Side-chain preferences of a nanobody against human PRELID2

The site on human PRELID2 poses a problem of mixed chemistry: its strands and an adjoining loop expose acidic, basic and nonpolar side chains close together. A nanobody covering this surface has to compensate for the water it displaces from the polar groups. All structures here are computed, and every binding outcome is a prediction from a modeled interface, not a measurement.

Target sequence: MGVSVDVHQVYKYPFEQVVASFLRKYPNPMDKNVISVKIMEEKRDESTGVIYRKRIAICQNVVPEILRKSLSTLVILCWKKVSILKVPNIQLEEESWLNPRERNMAIRSHCLTWTQYASMKEESVFRESMENPNWTEFIQRGRISITGVGFLNCVLETFASTFLRQGAQKGIRIMEMLLKEQCGAPLAE

Starting nanobody: EVQLVESGGGLVQPGGSLRLSCAASGFTFSSWNMYWVRQAPGKGLEWVSEIEYSGSSTKYPDSVKGRFTISRDNAKNTLYLQMNSLRPEDTAVYYCARENPEYWFAMHEGKEPTWDERGQGTLVTVSS

The predicted pose of the binder on its target:
Amino acid sequence: MGVSVDVHQVYKYPFEQVVASFLRKYPNPMDKNVISVKIMEEKRDESTGVIYRKRIAICQNVVPEILRKSLSTLVILCWKKVSILKVPNIQLEEESWLNPRERNMAIRSHCLTWTQYASMKEESVFRESMENPNWTEFIQRGRISITGVGFLNCVLETFASTFLRQGAQKGIRIMEMLLKEQCGAPLAE
Amino acid sequence: EVQLVESGGGLVQPGGSLRLSCAASGFTFSSWNMYWVRQAPGKGLEWVSEIEYSGSSTKYPDSVKGRFTISRDNAKNTLYLQMNSLRPEDTAVYYCARENPEYWFAMHEGKEPTWDERGQGTLVTVSS
């Protein structure tokens, strides 16, 4: 049981520029929900050039405000019955593997908050496009499974997946704006 | 919801040909890289073919290169696998699969991908 949110995007910018913009995405003035990002570990493999990084992000928990403003009876009922949804902040763990020689980067993240009730995971890959070496392909899968709320699990999963789809679209818009500001118009070929 | 429905399997004699189809719905098919994978009896899933989202690039393992051809029709949301010069060892259930990042992590960790974004499969039997 669970729902997936899937993204495929081609940024018409070279890999190095896309990665640079991604790494600057937090903190970003346009994404005020991210409070802080801290690098917890960084390792370089000298033989391959791969850079591993672990980061912890602290974000504002906007779920209570979204649930409170809902007109849906089921969503309001979830709000009243699940006090753990009211924690002020959530923690996300992000691991990344940047391979500059192969021109790819893989990212894996998961939520450290609410683990008693939910599994929220995200996996992403940036890589040079096979179609055009000046473009960067991005693929992402987010997956949410909620098990601790009984008969309301499916309602919460549906609501969460809608919210995550909107967040993914916002992330793409932020990336495109950062790329345009830093690098100019997209590269056509 | 993502749906992938394979068809075109059947019984064929060695040396014969077969064309598989995969109907896709529930996602923007033309934006996604796609795969064919197969599972022989008693074995795990084996990658058979890959095609880039625009159709401009294809890849094959040596076991099928030159005999199998992947193609796609983005206007019809359909993926194809043309299989020629079939051999008994090609007997398997064939699945179409949509790419996802889990495949990258599984392969880099030395694990077999789950291929969980695949259809129910279509059986190809190559036998006299």
């Amino acid at each position: 049981m669970g729902v997936s949110v899937d993204v495929h995007q081609v940024y018409k910018y070279p890999f190095e520029q896309v990665v640079a913009s991604f790494l600057r995405k937090y903190p970003n003035p346009m994404d005020k929900n991210v409070i802080s990002v801290k690098i917890m570990e960084e390792k370089r493999d000298e033989s391959t050039g791969v850079i591993y990084r672990k980061r912890i992000a602290i974000c504002q928990n906007v779920v209570p405000e979204i649930l409170r403003k809902s007109l849906s009876t089921l969503v309001i009922l979830c709000w009243k019955k699940v006090s753990i949804l009211k924690v002020p902040n959530i923690q996300l763990e992000e691991e990344s593997w940047l391979n500059p020689r192969e021109r790819n980067m893989a990212i894996r993240s998961h939520c450290l908050t609410w683990t008693q009730y939910a599994s929220m995971k995200e996996e992403s890959v940036f890589r040079e496009s096979m179609e055009n070496p000046n473009w960067t392909e991005f693929i992402q899968r987010g997956r949410i499974s909620i098990t601790g709320v009984g008969f309301l699990n499916c309602v919460l999963e549906t609501f969460a997946s809608t919210f995550l789809r909107q967040g993914a679209q916002k992330g793409i818009r932020i990336m495109e704006m950062l790329l345009k500001e830093q690098c100019g118009a997209p590269l056509a070929e | 919801e993502v749906q992938l429905v394979e068809s075109g399997g059947g019984l064929v004699q060695p040396g014969g040909s077969l064309r598989l189809s995969c109907a896709a719905s529930g996602f923007t098919f033309s934006s996604w890289n796609m795969y064919w994978v197969r599972q022989a009896p008693g074995k795990g899933l084996e990658w058979v073919s890959e095609i880039e989202y625009s159709g401009s690039s294809t890849k094959y393992p040596d076991s099928v290169k030159g005999r199998f051809t992947i193609s796609r029709d983005n206007a019809k949301n359909t993926l194809y696998l043309q299989m020629n010069s079939l051999r008994p060892e090609d007997t398997a259930v064939y699945y179409c699969a949509r790419e996802n990042p889990e495949y990258w992590f599984a392969m880099h960790e030395g694990k077999e991908p789950t291929w969980d974004e695949r259809g129910q499969g279509t059986l190809v039997t190559v036998s006299s």

Numbering runs sequentially along each chain, not by an antibody scheme. All substitutions are in the binder, and each mutant is compared with the template, the best design so far.

The first mutant carries E117Q in CDR3, where the glutamate forms a salt bridge with target R141 and lies near target D6. It is predicted to bind far worse. No reliable placement of the nanobody emerges, which suggests that the charge pair outweighs any repulsion from D6.

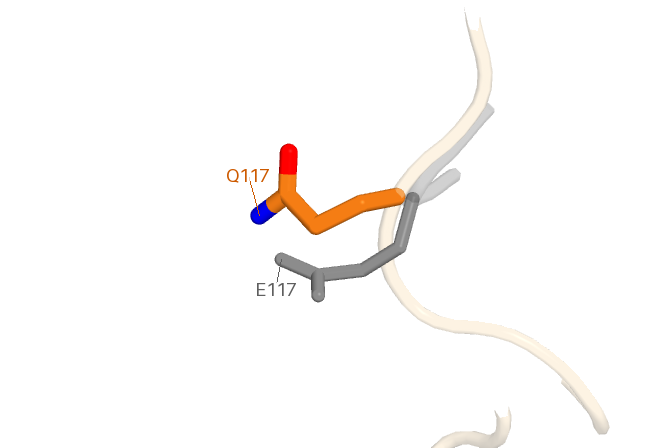
E117Q with the old binder laid onto the new pose; close-ups show old side chains in gray, new ones in orange and any target residues in blue. The close-ups each come from a single predicted structure, whose polar contacts are dashed; some don't hold up in repeat predictions, and the text doesn't count them.

E52M and H108Y come together. In CDR2, E52 rests against target M130 and E131, while H108 in CDR3 has no stable partner. The pair is predicted to bind far better and becomes the template. M52 keeps both contacts without the like charge beside E131, and Y108 lies against target V50, W97, N99 and A106, hydrogen bonding to target N104. Binder E50 and S54 also engage target R127 and E131, respectively. Relieved repulsion and added burial may both contribute.

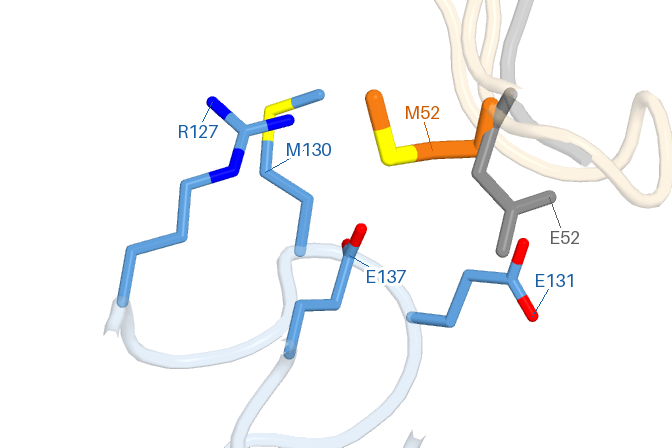
E52M with target R127, M130, E131 and E137.

N33D alters a CDR1 asparagine that hydrogen bonds to target E137. The prediction is that it probably binds worse. The nanobody adopts a different pose, with D33 pairing with target K121 and R143. Aspartate lacks the amide's hydrogen-bond donor and would plausibly be repelled by E137.

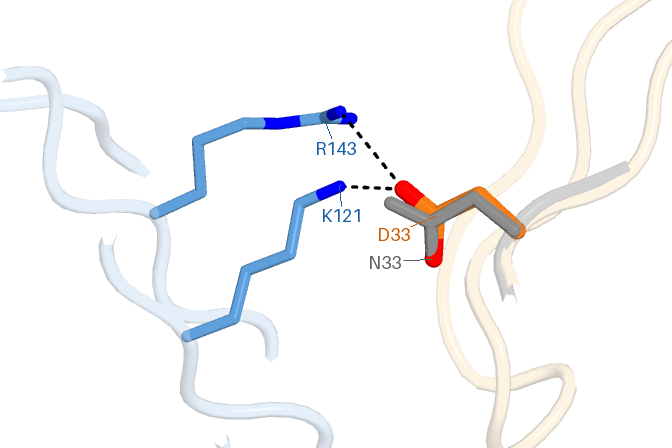
N33D with target K121 and R143, the old binder laid onto the new pose.

F105K replaces a CDR3 ring that contacts target W97, A106, I107, R108 and E123. This mutant is predicted to bind far worse, and its position on the target is uncertain. Burying a positive charge beside W97 and R108 is a likely cost.

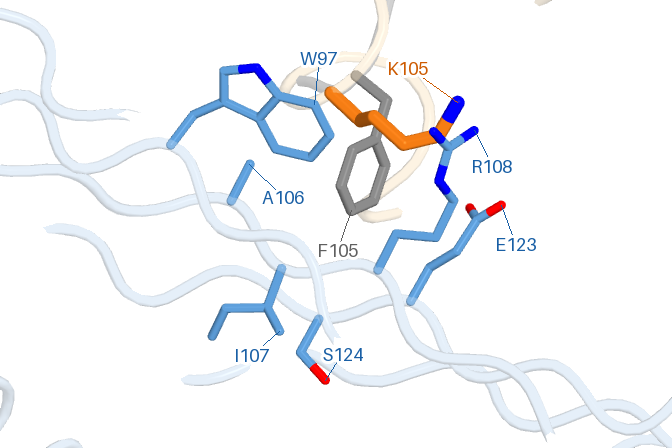
F105K with target W97, A106, I107, R108, E123 and S124.

N33D next appears with Y108H, changing both the partner of target E137 and the tyrosine on the patch around target W97. The combination is predicted to bind worse. The pose again shifts, with D33 bridging to target K121 and R143 and H108 touching target I139. Since N33D alone also moves the binder, the histidine's share is unclear.

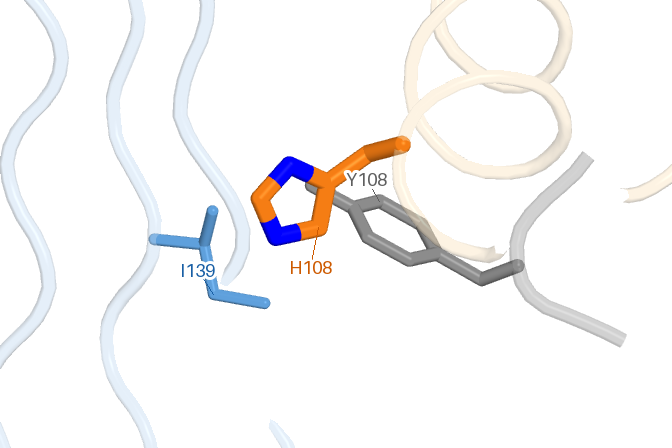
Y108H with target I139, the old binder laid onto the new pose.

F105L exchanges the ring beside target W97, A106 and I107 for a smaller, branched side chain. Predicted to bind better, it is carried forward. L105 keeps every contact but I107, while binder Y108 gains a hydrogen bond to target N99 and binder E109 reaches W97. Leucine may preserve nonpolar packing while letting its neighbors settle closer.

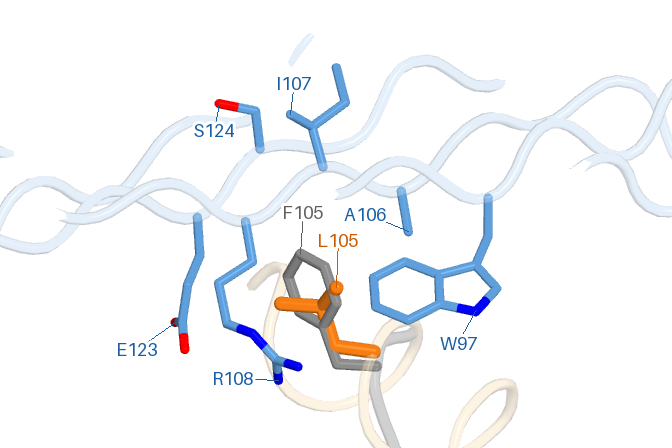
F105L with target W97, A106, I107, R108, E123 and S124.

N100Y enlarges a CDR3 residue that leans on target R141. The mutant is predicted to bind worse, though with some doubt. Y100 adds a hydrogen bond to R141, but binder D116 loses its salt bridge to that arginine and binder W32 leaves target I139. The ring may disturb more than it adds.

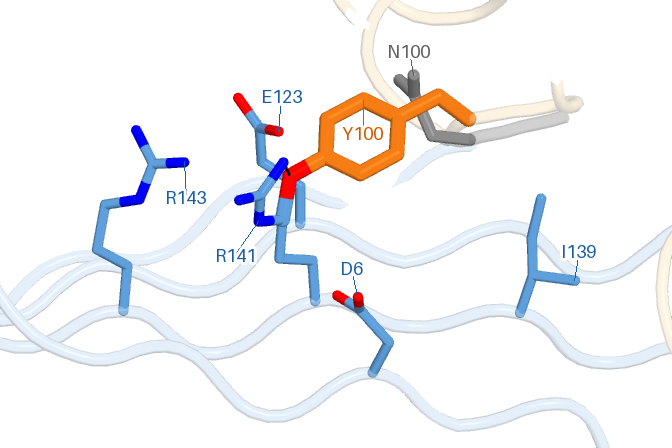
N100Y with target D6, E123, I139, R141 and R143.

M52R and N100D place charges where methionine touches target M130 and E131 and asparagine touches target R141. Together they are predicted to bind worse. R52 pairs with target E137 and D100 with R141, but R52 also approaches target R127, which loses its salt bridge to binder E50. That repulsion is a possible cause, although neither substitution is tested alone.

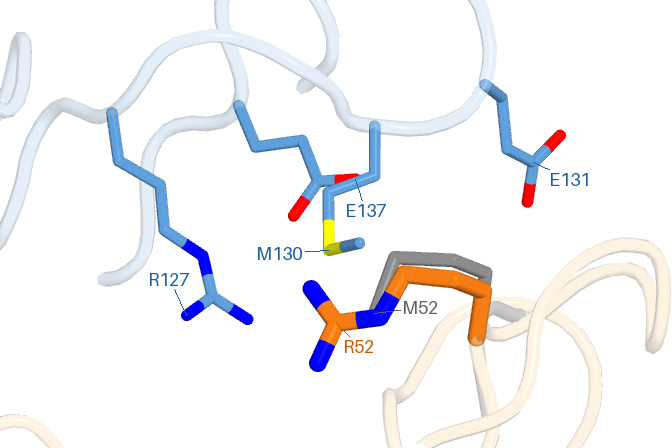
M52R with target R127, M130, E131 and E137.

N33E puts a longer, acidic side chain in place of the amide bonded to target E137. The result is predicted to bind worse. In an altered pose, E33 forms salt bridges with target R108 and K121. As with aspartate, an acid seems poorly tolerated opposite E137.

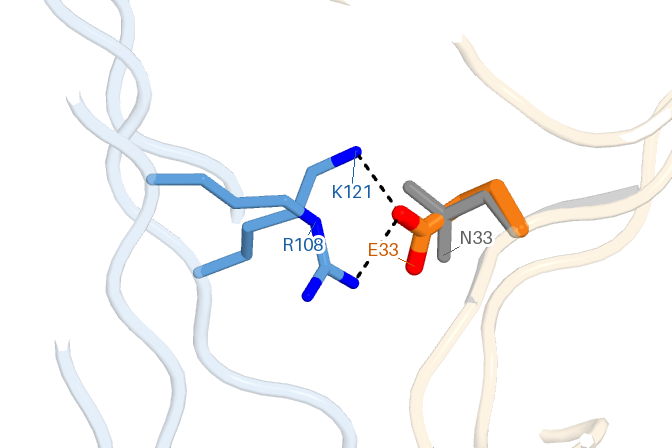
N33E with target R108 and K121, the old binder laid onto the new pose.

N33H changes the same partner of E137, and the accompanying E102R replaces a CDR3 glutamate that only grazes target E123 and R141. This mutant is predicted to bind far worse. H33 hydrogen bonds to target R127 and E137, and R102 pairs with E123 but sits near target R141 and R143. Binder W32 loses target V7 and H8, and binder E50 loses R127. Crowding at position 33, repulsion at 102, or both could be responsible.

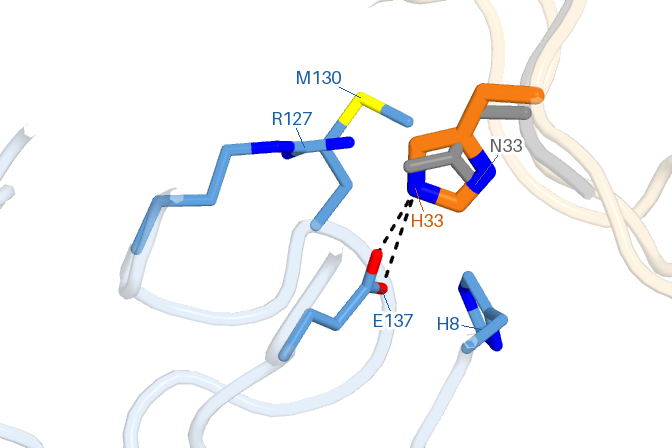
N33H with target H8, R127, M130 and E137.

N100D is then combined with W104Y in CDR3. The asparagine contacts target R141, and the tryptophan covers target N104, V125 and R127. The pair is predicted to bind slightly better and is kept. D100 forms a salt bridge with R141 as binder D116 loses its own, and Y104 hydrogen bonds to R127 while retaining the other two contacts. Trading one interaction for another may explain why the gain is small.

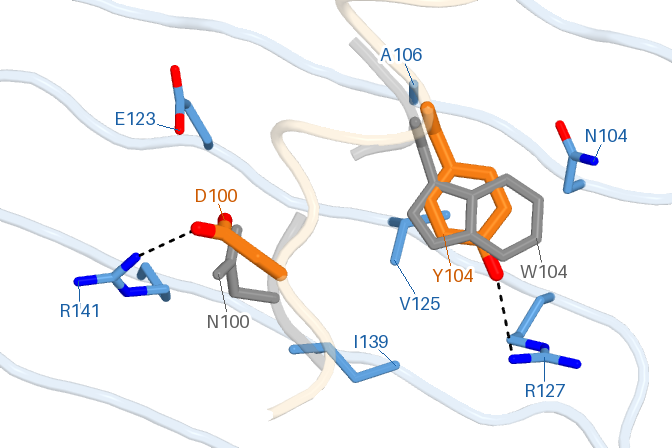
W104Y and N100D with target N104, A106, E123, V125, R127, I139 and R141.

M52Y and Y108Q replace the methionine on target M130 and the tyrosine spanning target V50, W97, N99 and A106. The mutant is predicted to bind far worse. Y52 hydrogen bonds to target S129 and E137, but binder E50 and S54 lose their polar links, and Q108 touches only W97. Both the uncovered patch and the disturbed CDR2 contacts may matter.

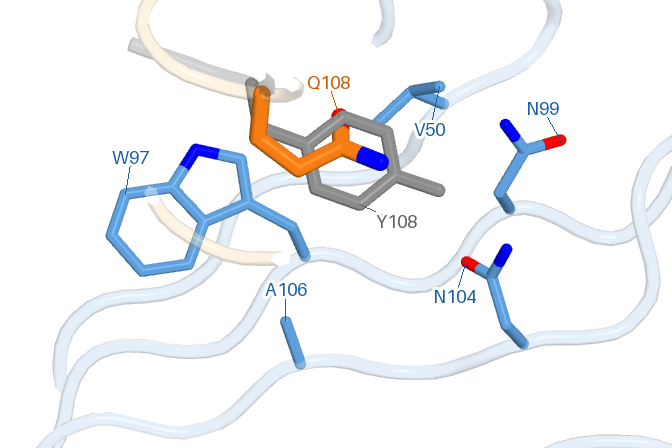
Y108Q with target V50, W97, N99, N104 and A106.

L105Q introduces an amide where leucine meets target W97, A106, R108 and E123. It is predicted to bind worse, even though Q105 hydrogen bonds to the backbone of target I107 and S124. These bonds presumably do not repay the cost of stripping water from a polar group, in line with the lysine result.

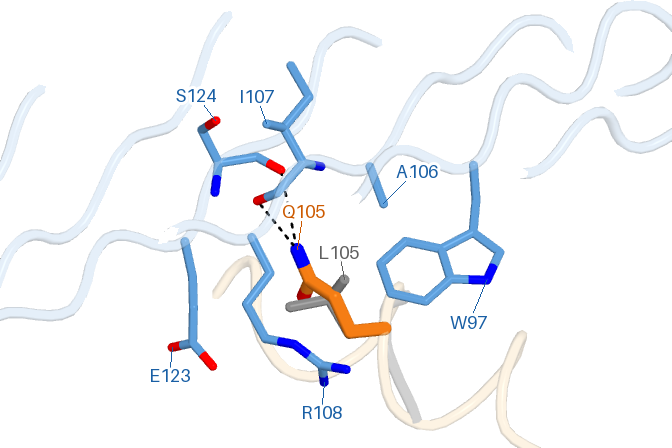
L105Q with target W97, A106, I107, R108, E123 and S124.

W32R changes a CDR1 tryptophan lying across target D6, V7, H8 and I139. The arginine variant is predicted to bind worse. R32 retains only I139 and comes near the positive target R127, while binder S31 and N33 lose their hydrogen bonds to target H8 and E137. The broad ring probably helps hold CDR1 in place.

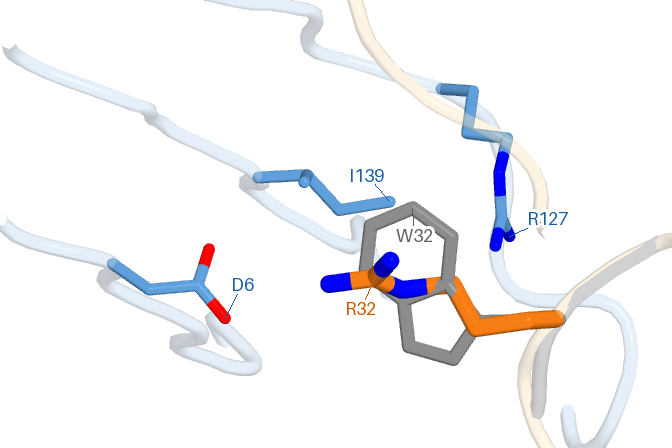
W32R with target D6, R127 and I139, the old binder laid onto the new pose.

The best design overall carries E52M, N100D, W104Y, F105L and H108Y. Its interface is modeled with confidence, and it is predicted to bind far better than the start.

Final nanobody: EVQLVESGGGLVQPGGSLRLSCAASGFTFSSWNMYWVRQAPGKGLEWVSEIMYSGSSTKYPDSVKGRFTISRDNAKNTLYLQMNSLRPEDTAVYYCAREDPEYYLAMYEGKEPTWDERGQGTLVTVSS

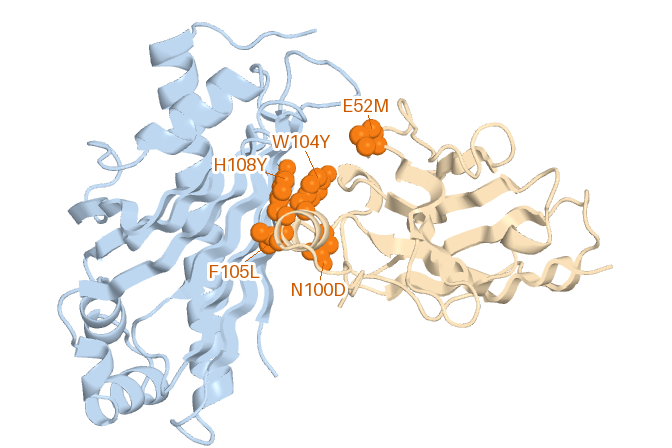
The final complex, with the target pale blue, the binder pale orange and side chains that differ from the start as orange spheres.

The predictions favor a binder that combines nonpolar packing with well-placed acids. In CDR3, they favor tyrosine at 108 and a compact hydrophobic residue at 105, both against target W97 and A106, and glutamate at 117 to pair with target R141. Aspartate at 100 with tyrosine at 104 adds a little. In CDR1, they favor tryptophan at 32 and a small neutral donor, asparagine, at 33 opposite target E137. In CDR2, methionine at 52 appears to suit target M130, although the evidence for 52 and 108 comes only from paired substitutions. They disfavor acids at 33, arginine at 32, polar or charged side chains at 105, and new hydrogen bonds or salt bridges gained at the expense of established contacts.